# A nanobody interface with TusC, residue by residue

The target is the sulfurtransferase complex subunit TusC from a Porticoccaceae bacterium.

Target sequence: MTNTTHSGGPEPTDTSPEKNILLLCRSAPYGGALARETLETALAAGAMGYSVSLLFLDEGVWQLLDNQKPIAIHTKNHQAMLGALPLYEVDKLFVERSSLTQRQLNKRDINPGVTVLDTTEIKGLFQSSDCILSF

Starting nanobody, numbered sequentially along the chain: QVQLQESGGGLVQAGGSLRLSCAGSGRISSDSIMAWFRQAPGKEREFVSSIFMDDGLAVYRDSVKGRFTIARDNAANAVYLQMNSLKPEDTAVYYCAAHLFEDNKTYWGQGTQVTVSS

A model of the two together, with the target as the first chain:
Amino acid sequence: MTNTTHSGGPEPTDTSPEKNILLLCRSAPYGGALARETLETALAAGAMGYSVSLLFLDEGVWQLLDNQKPIAIHTKNHQAMLGALPLYEVDKLFVERSSLTQRQLNKRDINPGVTVLDTTEIKGLFQSSDCILSF
Amino acid sequence: QVQLQESGGGLVQAGGSLRLSCAGSGRISSDSIMAWFRQAPGKEREFVSSIFMDDGLAVYRDSVKGRFTIARDNAANAVYLQMNSLKPEDTAVYYCAAHLFEDNKTYWGQGTQVTVSS
Repeated sequence: MTNTTHSGGPEPTDTSPEKNILLLCRSAPYGGALARETLETALAAGAMGYSVSLLFLDEGVWQLLDNQKPIAIHTKNHQAMLGALPLYEVDKLFVERSSLTQRQLNKRDINPGVTVLDTTEIKGLFQSSDCILSF
Repeated sequence: QVQLQESGGGLVQAGGSLRLSCAGSGRISSDSIMAWFRQAPGKEREFVSSIFMDDGLAVYRDSVKGRFTIARDNAANAVYLQMNSLKPEDTAVYYCAAHLFEDNKTYWGQGTQVTVSS
């Protein structure tokens, strides 16, 4: 490999940089197609070697509600499709704290595998991401 | 409850082919994803390929793209993995998985050994 070698550090083993992609999930989960599009985008990015993270904010926080609500079958299928993400090594799921509090939601109201982030942490997430896509 | 059974594993020389099968013993709705994973000794389980059971959309790990093909048979509650141009690094226990949207649960098979010799 013709990569630059750094004295005193581990040498690079390939020239393909690992890329971090952040998927912004801003929309309520009505219509069913949103979960499928999110899943397909995450899969395509993973297949291309990206490390994939999801951030839920604005109306997207409704995608994370616990299945105890008497909501239409569409929201149940949406959560089940997102539940497939760990199979594809997509397990970095985040939610904006202010989006939860503005809707009178808290950590107990959402799926337990999602990390709540404040503004400072979200800025760091954006800065560490090589590509950001919004839904 | 769904139980998955893999078959078709074995010993093959590098460059050879194998076809894995995974059959479900219970109901597997078209509202589901079926997938193959593999685990080599001392390594973590890794994704190989998946297929949406409703329309057949398939996804492949980059290292197997072009060599492996996943196919579904909804009538038989089954998926297949055709593995061509096998390499020693493909040696692993291969696991079938099904994620059923109805239950939001993932079911796993017991695994089948694939060994690719130099």

All structures here are predicted, and every binding outcome is computed from them rather than measured.

## The binder's CDR2 and CDR3 loops

The starting nanobody is the first template, the best design so far, on which each variant is built. L57N/H99F makes a CDR2 position polar and a CDR3 position more hydrophobic. The template has no reliable placement on TusC, so its contacts are unknown. The result is a predicted loss, and the variant cannot be placed reliably either.

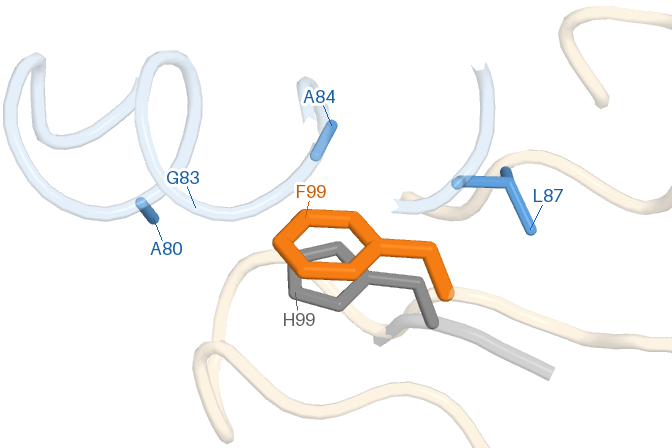
Binder H99F near target A80, G83, A84 and L87, with the old side chain gray, the new one orange and target residues blue. The close-ups each come from a single predicted structure, whose polar contacts are dashed; only those that persist from model to model count as bonds in the text.

D55V/N104D removes a negative charge from CDR2 and adds one to CDR3. A predicted loss follows, with no dependable contacts to explain it.

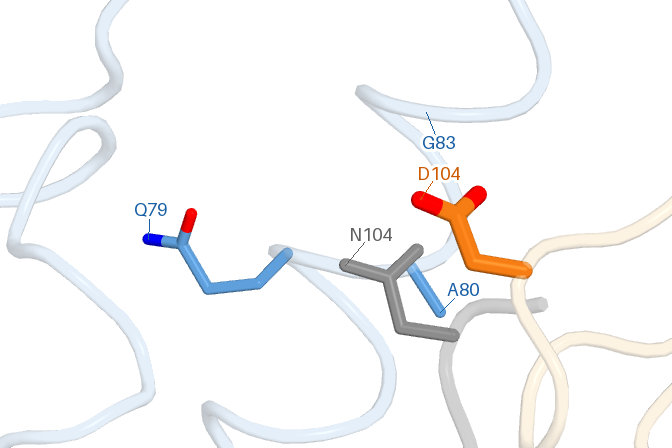
N104D beside target Q79, A80 and G83.

S50W/T106D puts a bulky indole in CDR2 and a carboxylate in CDR3. It comes out as a predicted loss, and the binder's position stays uncertain.

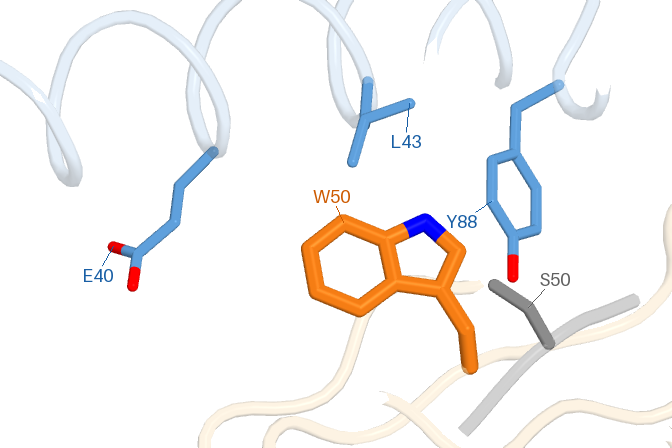
S50W with target E40, L43 and Y88.

L57S/H99R tries a small hydroxyl side chain in CDR2 and a long, positive one in CDR3. The prediction is a loss, again without a settled binding mode.

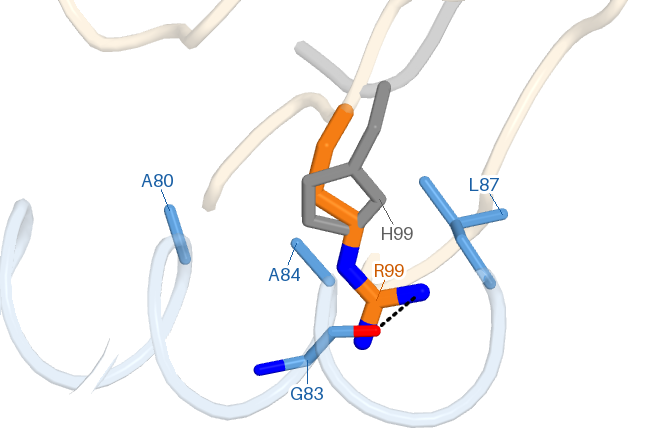
H99R near target A80, G83, A84 and L87.

Within CDR2, S50N/F52L trades a hydroxyl for an amide and an aromatic ring for a branched chain. The pair brings a predicted loss, for which the uncertain structure offers no reason.

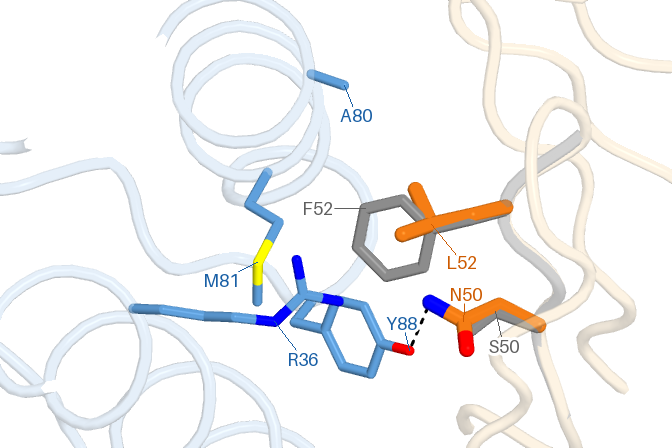
S50N/F52L near target R36, A80, M81 and Y88, with the old binder laid onto the new pose.

D54E/L57D lengthens one acidic side chain in CDR2 and introduces another. This is a predicted loss, and the partners of those charges remain unresolved.

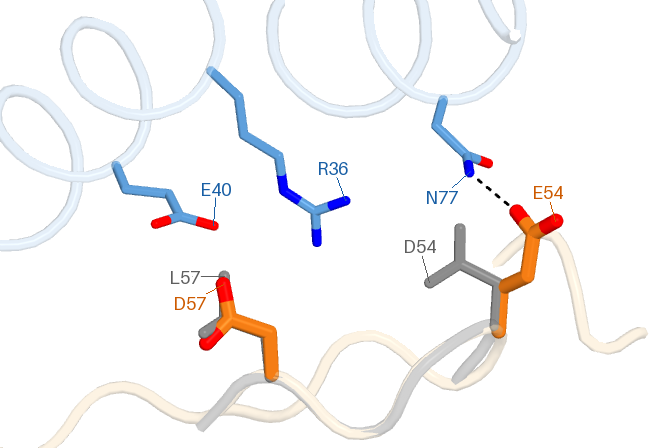
D54E/L57D near target R36, E40 and N77, with the old binder overlaid on the new pose.

In CDR3, F101L/N104H replaces a phenyl ring with an aliphatic group and an amide with an imidazole. A loss is predicted, with no trustworthy interface, so the starting nanobody remains the template.

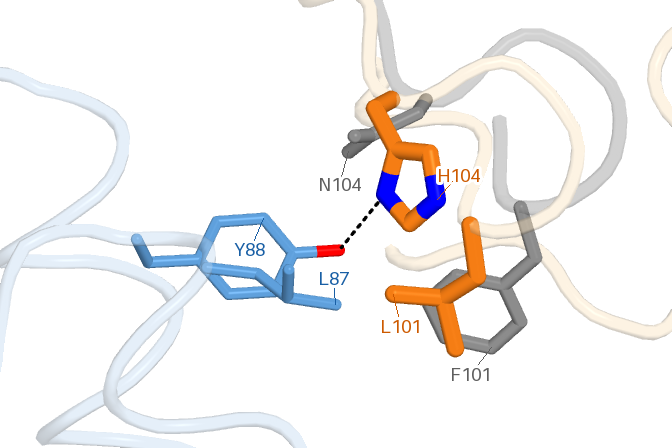
F101L/N104H near target L87 and Y88, with the old binder fitted to the new pose.

A58L/E102Y enlarges a hydrophobic side chain in CDR2 and swaps an acid for an aromatic residue in CDR3. It gives a predicted gain and becomes the template. The binder now has a defined placement, yet neither L58 nor Y102 touches the target consistently. The effect may be indirect, perhaps through loop shape or the removed charge, and cannot be assigned to either substitution.

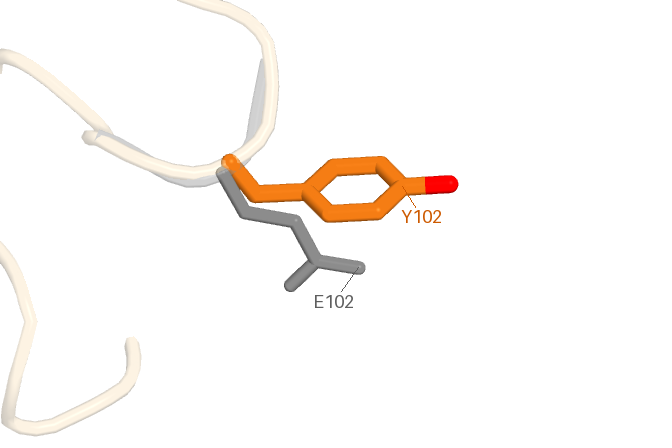
E102Y with the old binder laid onto the new pose and no target residue close enough to draw.

## CDR2 and the target surface it faces

D55Y/L57F changes two CDR2 residues: D55 forms a salt bridge with target R36, and L57 rests against target E40. The predicted gain is large, and both substitutions enter the template. Binder Y55 lies against target R36 and E40 and hydrogen-bonds to E40, while F57 keeps the contact with E40. Charged side chains have hydrocarbon stems that rings can cover, which may be why this pair outweighs the lost salt bridge.

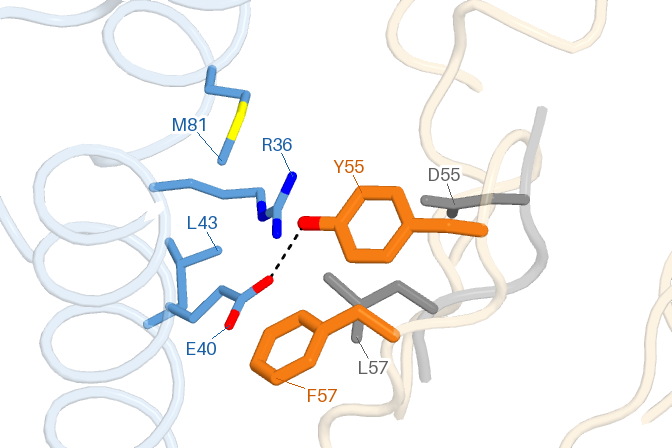
D55Y/L57F among target R36, E40, L43 and M81.

S29P/F57L places proline at a CDR1 position with no persistent target contact and restores leucine where F57 meets target E40. The outcome is a large predicted loss. P29 makes no steady contact and L57 still reaches E40, but binder Y55 loses its packing against E40. The ring at 57 may support that tyrosine, although an effect of proline on the backbone cannot be excluded.

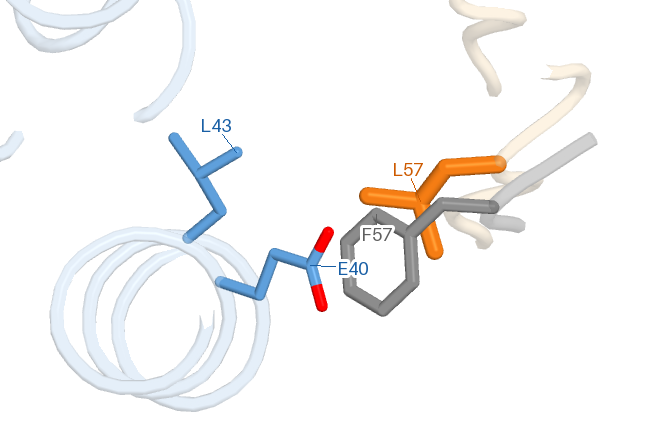
F57L beside target E40 and L43.

F52M/F57L removes two binder rings, F52 from against target L43 and M81, and F57 from against target E40. A large predicted loss results, and the binder can no longer be placed with confidence. Flexible aliphatic chains may fill this surface less well than flat rings do.

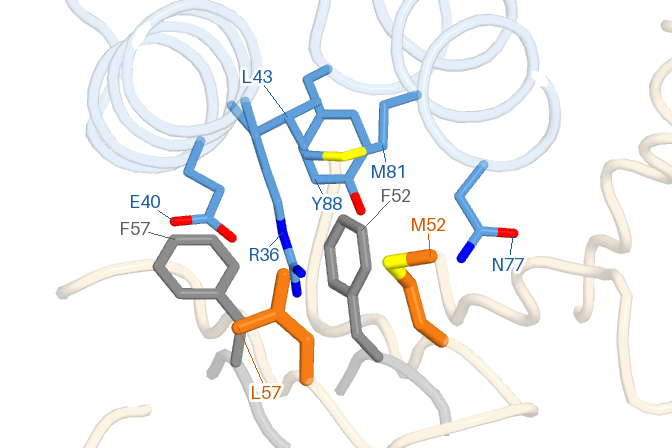
F52M/F57L with target R36, E40, L43, M81 and Y88.

S50T/Y55F adds a methyl group to S50, which touches and hydrogen-bonds to target Y88, and removes the hydroxyl from Y55, the hydrogen-bond partner of target E40. These small changes produce a large predicted loss and an uncertain placement. Crowding near Y88 and a missing bond to E40 are both plausible causes.

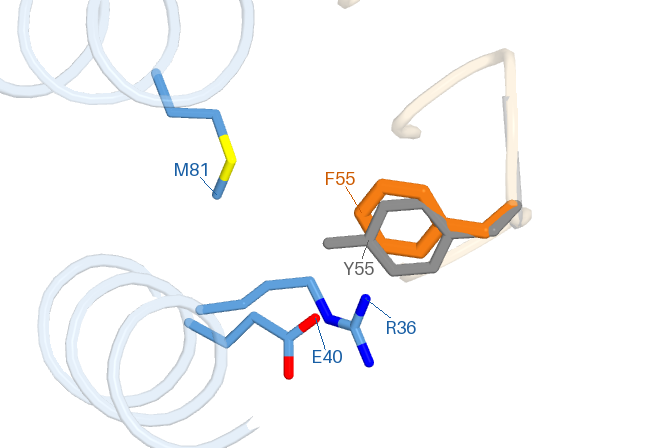
Y55F near target R36, E40 and M81, with the variant laid onto the template's pose.

## CDR3 along target residues 77 to 87, and the other loops

H99F/F101W enlarges two CDR3 rings. Binder H99 hydrogen-bonds to the backbone of target A80 and sits against A84, while binder F101 covers target N77 and A80. The variant shows a large predicted loss. F99 spreads over target G83, A84 and L87 but cannot make the hydrogen bond, and W101 retains only A80. Wider hydrophobic contact at 99 apparently fails to make up for the missing bond, the changed fit at 101, or both.

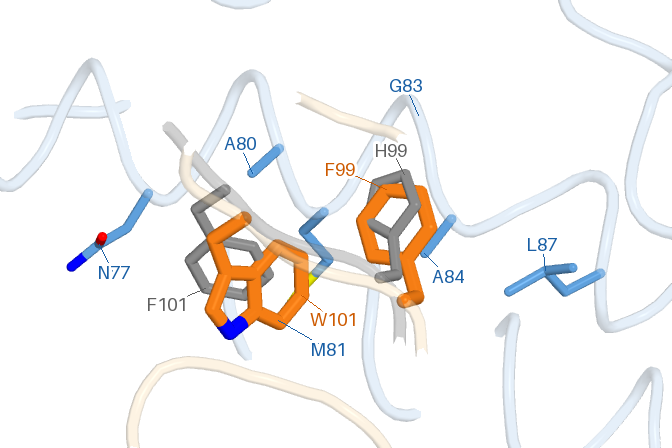
H99F/F101W along target N77, A80, G83, A84 and L87.

V59W/T106L adds bulk at CDR2's V59, which contacts target L43 and Y88, and at CDR3's T106, which contacts target L87. The predicted loss is large, and no dependable interface remains. Tryptophan may be too big for a space that suits valine, though leucine at 106 could contribute.

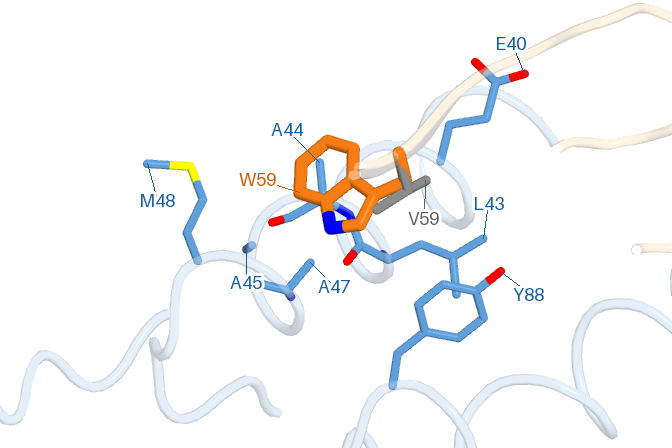
V59W near target L43, A44, A47 and Y88, with the variant overlaid on the template's pose.

F57L/H99Y removes the ring against target E40 and puts tyrosine in place of the histidine that meets target A80 and A84. The prediction is a large loss, with no reliable contacts to inspect. All three variants carrying F57L fare poorly, which casts suspicion on it, but this pairing cannot reveal what tyrosine does alone.

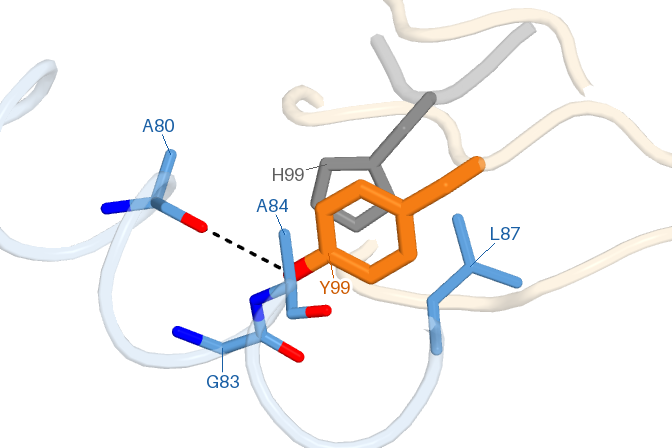
H99Y beside target A80, G83, A84 and L87.

Y55L/N104T replaces the tyrosine lying on target R36 and E40, along with an asparagine that only grazes target A80 and G83. It ends in a large predicted loss and an unresolved binding mode. Leucine has neither tyrosine's flat face nor its hydroxyl, a likely cost, although N104T is not tested separately.

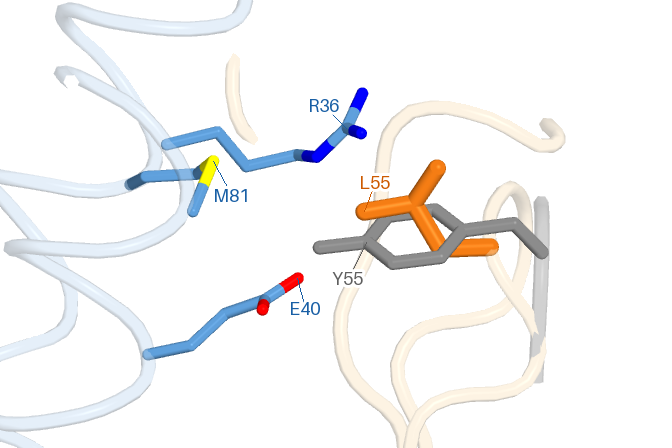
Y55L near target R36, E40 and M81, with the variant fitted to the template's pose.

F52Y/Y55F in effect moves a hydroxyl from binder position 55, which bonds to target E40, to position 52, which lies against target L43 and M81. A large loss is predicted, and the placement becomes uncertain. The swap may both remove a useful hydrogen bond and push a polar group into hydrophobic surroundings.

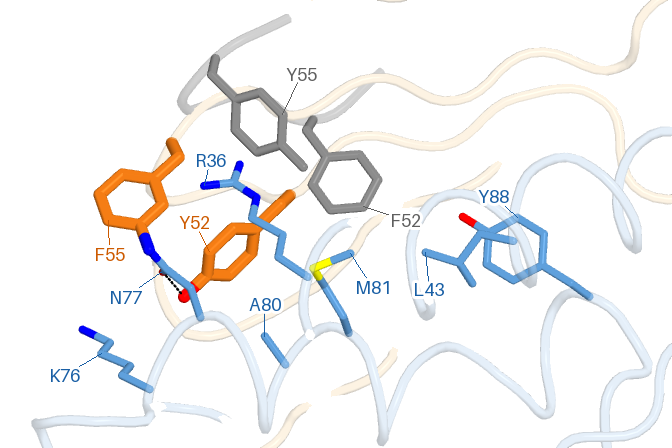
F52Y/Y55F among target R36, L43, N77, M81 and Y88.

M34I/H99Y alters a CDR1 methionine with no consistent target contact, together with the histidine that bonds to the backbone of target A80 and touches A84. This is a predicted gain, and both substitutions are kept. I34 also makes no steady contact. Y99 preserves the backbone hydrogen bond while lying across target A80, G83, A84 and L87. Alanine and glycine leave a helix surface open to a ring, and tyrosine seems to combine phenylalanine's coverage with histidine's ability to hydrogen-bond. An indirect contribution from M34I remains possible.

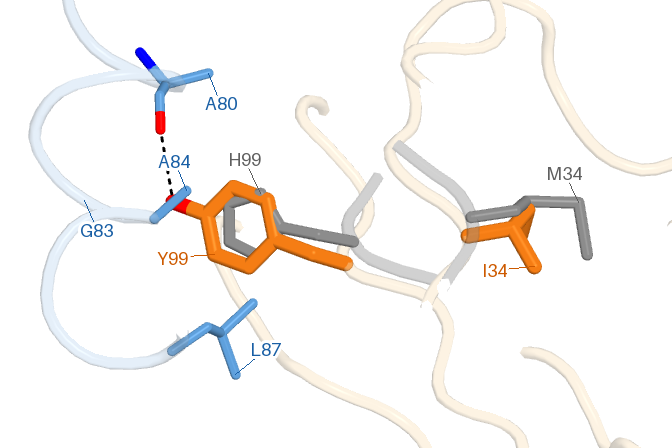
M34I/H99Y with target A80, G83, A84 and L87.

## The whole interface

The best design carries M34I/D55Y/L57F/A58L/H99Y/E102Y. It shows a large predicted gain over the start and has a confidently modelled interface.

Final sequence: QVQLQESGGGLVQAGGSLRLSCAGSGRISSDSIIAWFRQAPGKEREFVSSIFMDYGFLVYRDSVKGRFTIARDNAANAVYLQMNSLKPEDTAVYYCAAYLFYDNKTYWGQGTQVTVSS

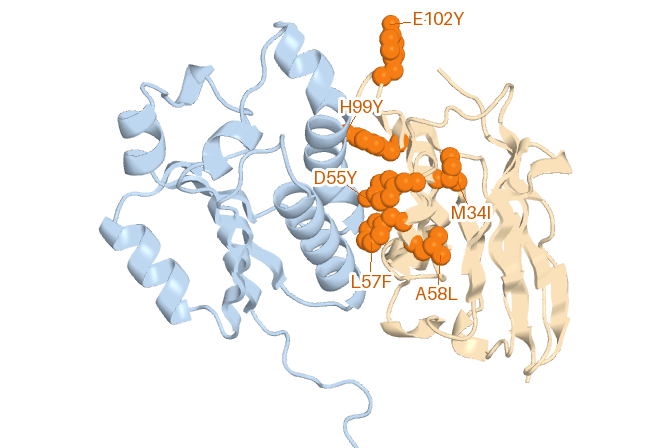
The final complex, with the target pale blue, the binder pale orange and side chains that differ from the start as orange spheres.

The predictions favor a binder that lays aromatic rings across TusC's helices, with hydroxyls where the target offers a hydrogen-bond partner. In CDR2, that means tyrosine at 55 for target R36 and E40, phenylalanine at 57 for target E40 and L43, and phenylalanine at 52 for target L43 and M81. Smaller side chains suit the space beside target Y88, where binder S50 supplies a hydrogen bond and V59 adds hydrophobic contact.

In CDR3, they favor tyrosine at 99 over the target helix from A80 to L87, and phenylalanine at 101 against target N77 and A80. The framework completes the surface, with binder F37 on target L87, F47 on target A47 and Y88, and D62 on target M48, though no alternatives are tested there. Binder I34, L58 and Y102 accompany predicted gains without steady contacts of their own.

Because every substitution comes paired with another, the cautions are inferences. The predictions argue against removing the rings at binder positions 52, 55 and 57, giving up hydrogen bonding at 55 or 99, adding a hydroxyl at 52, and enlarging the side chains at 50, 59 or 101.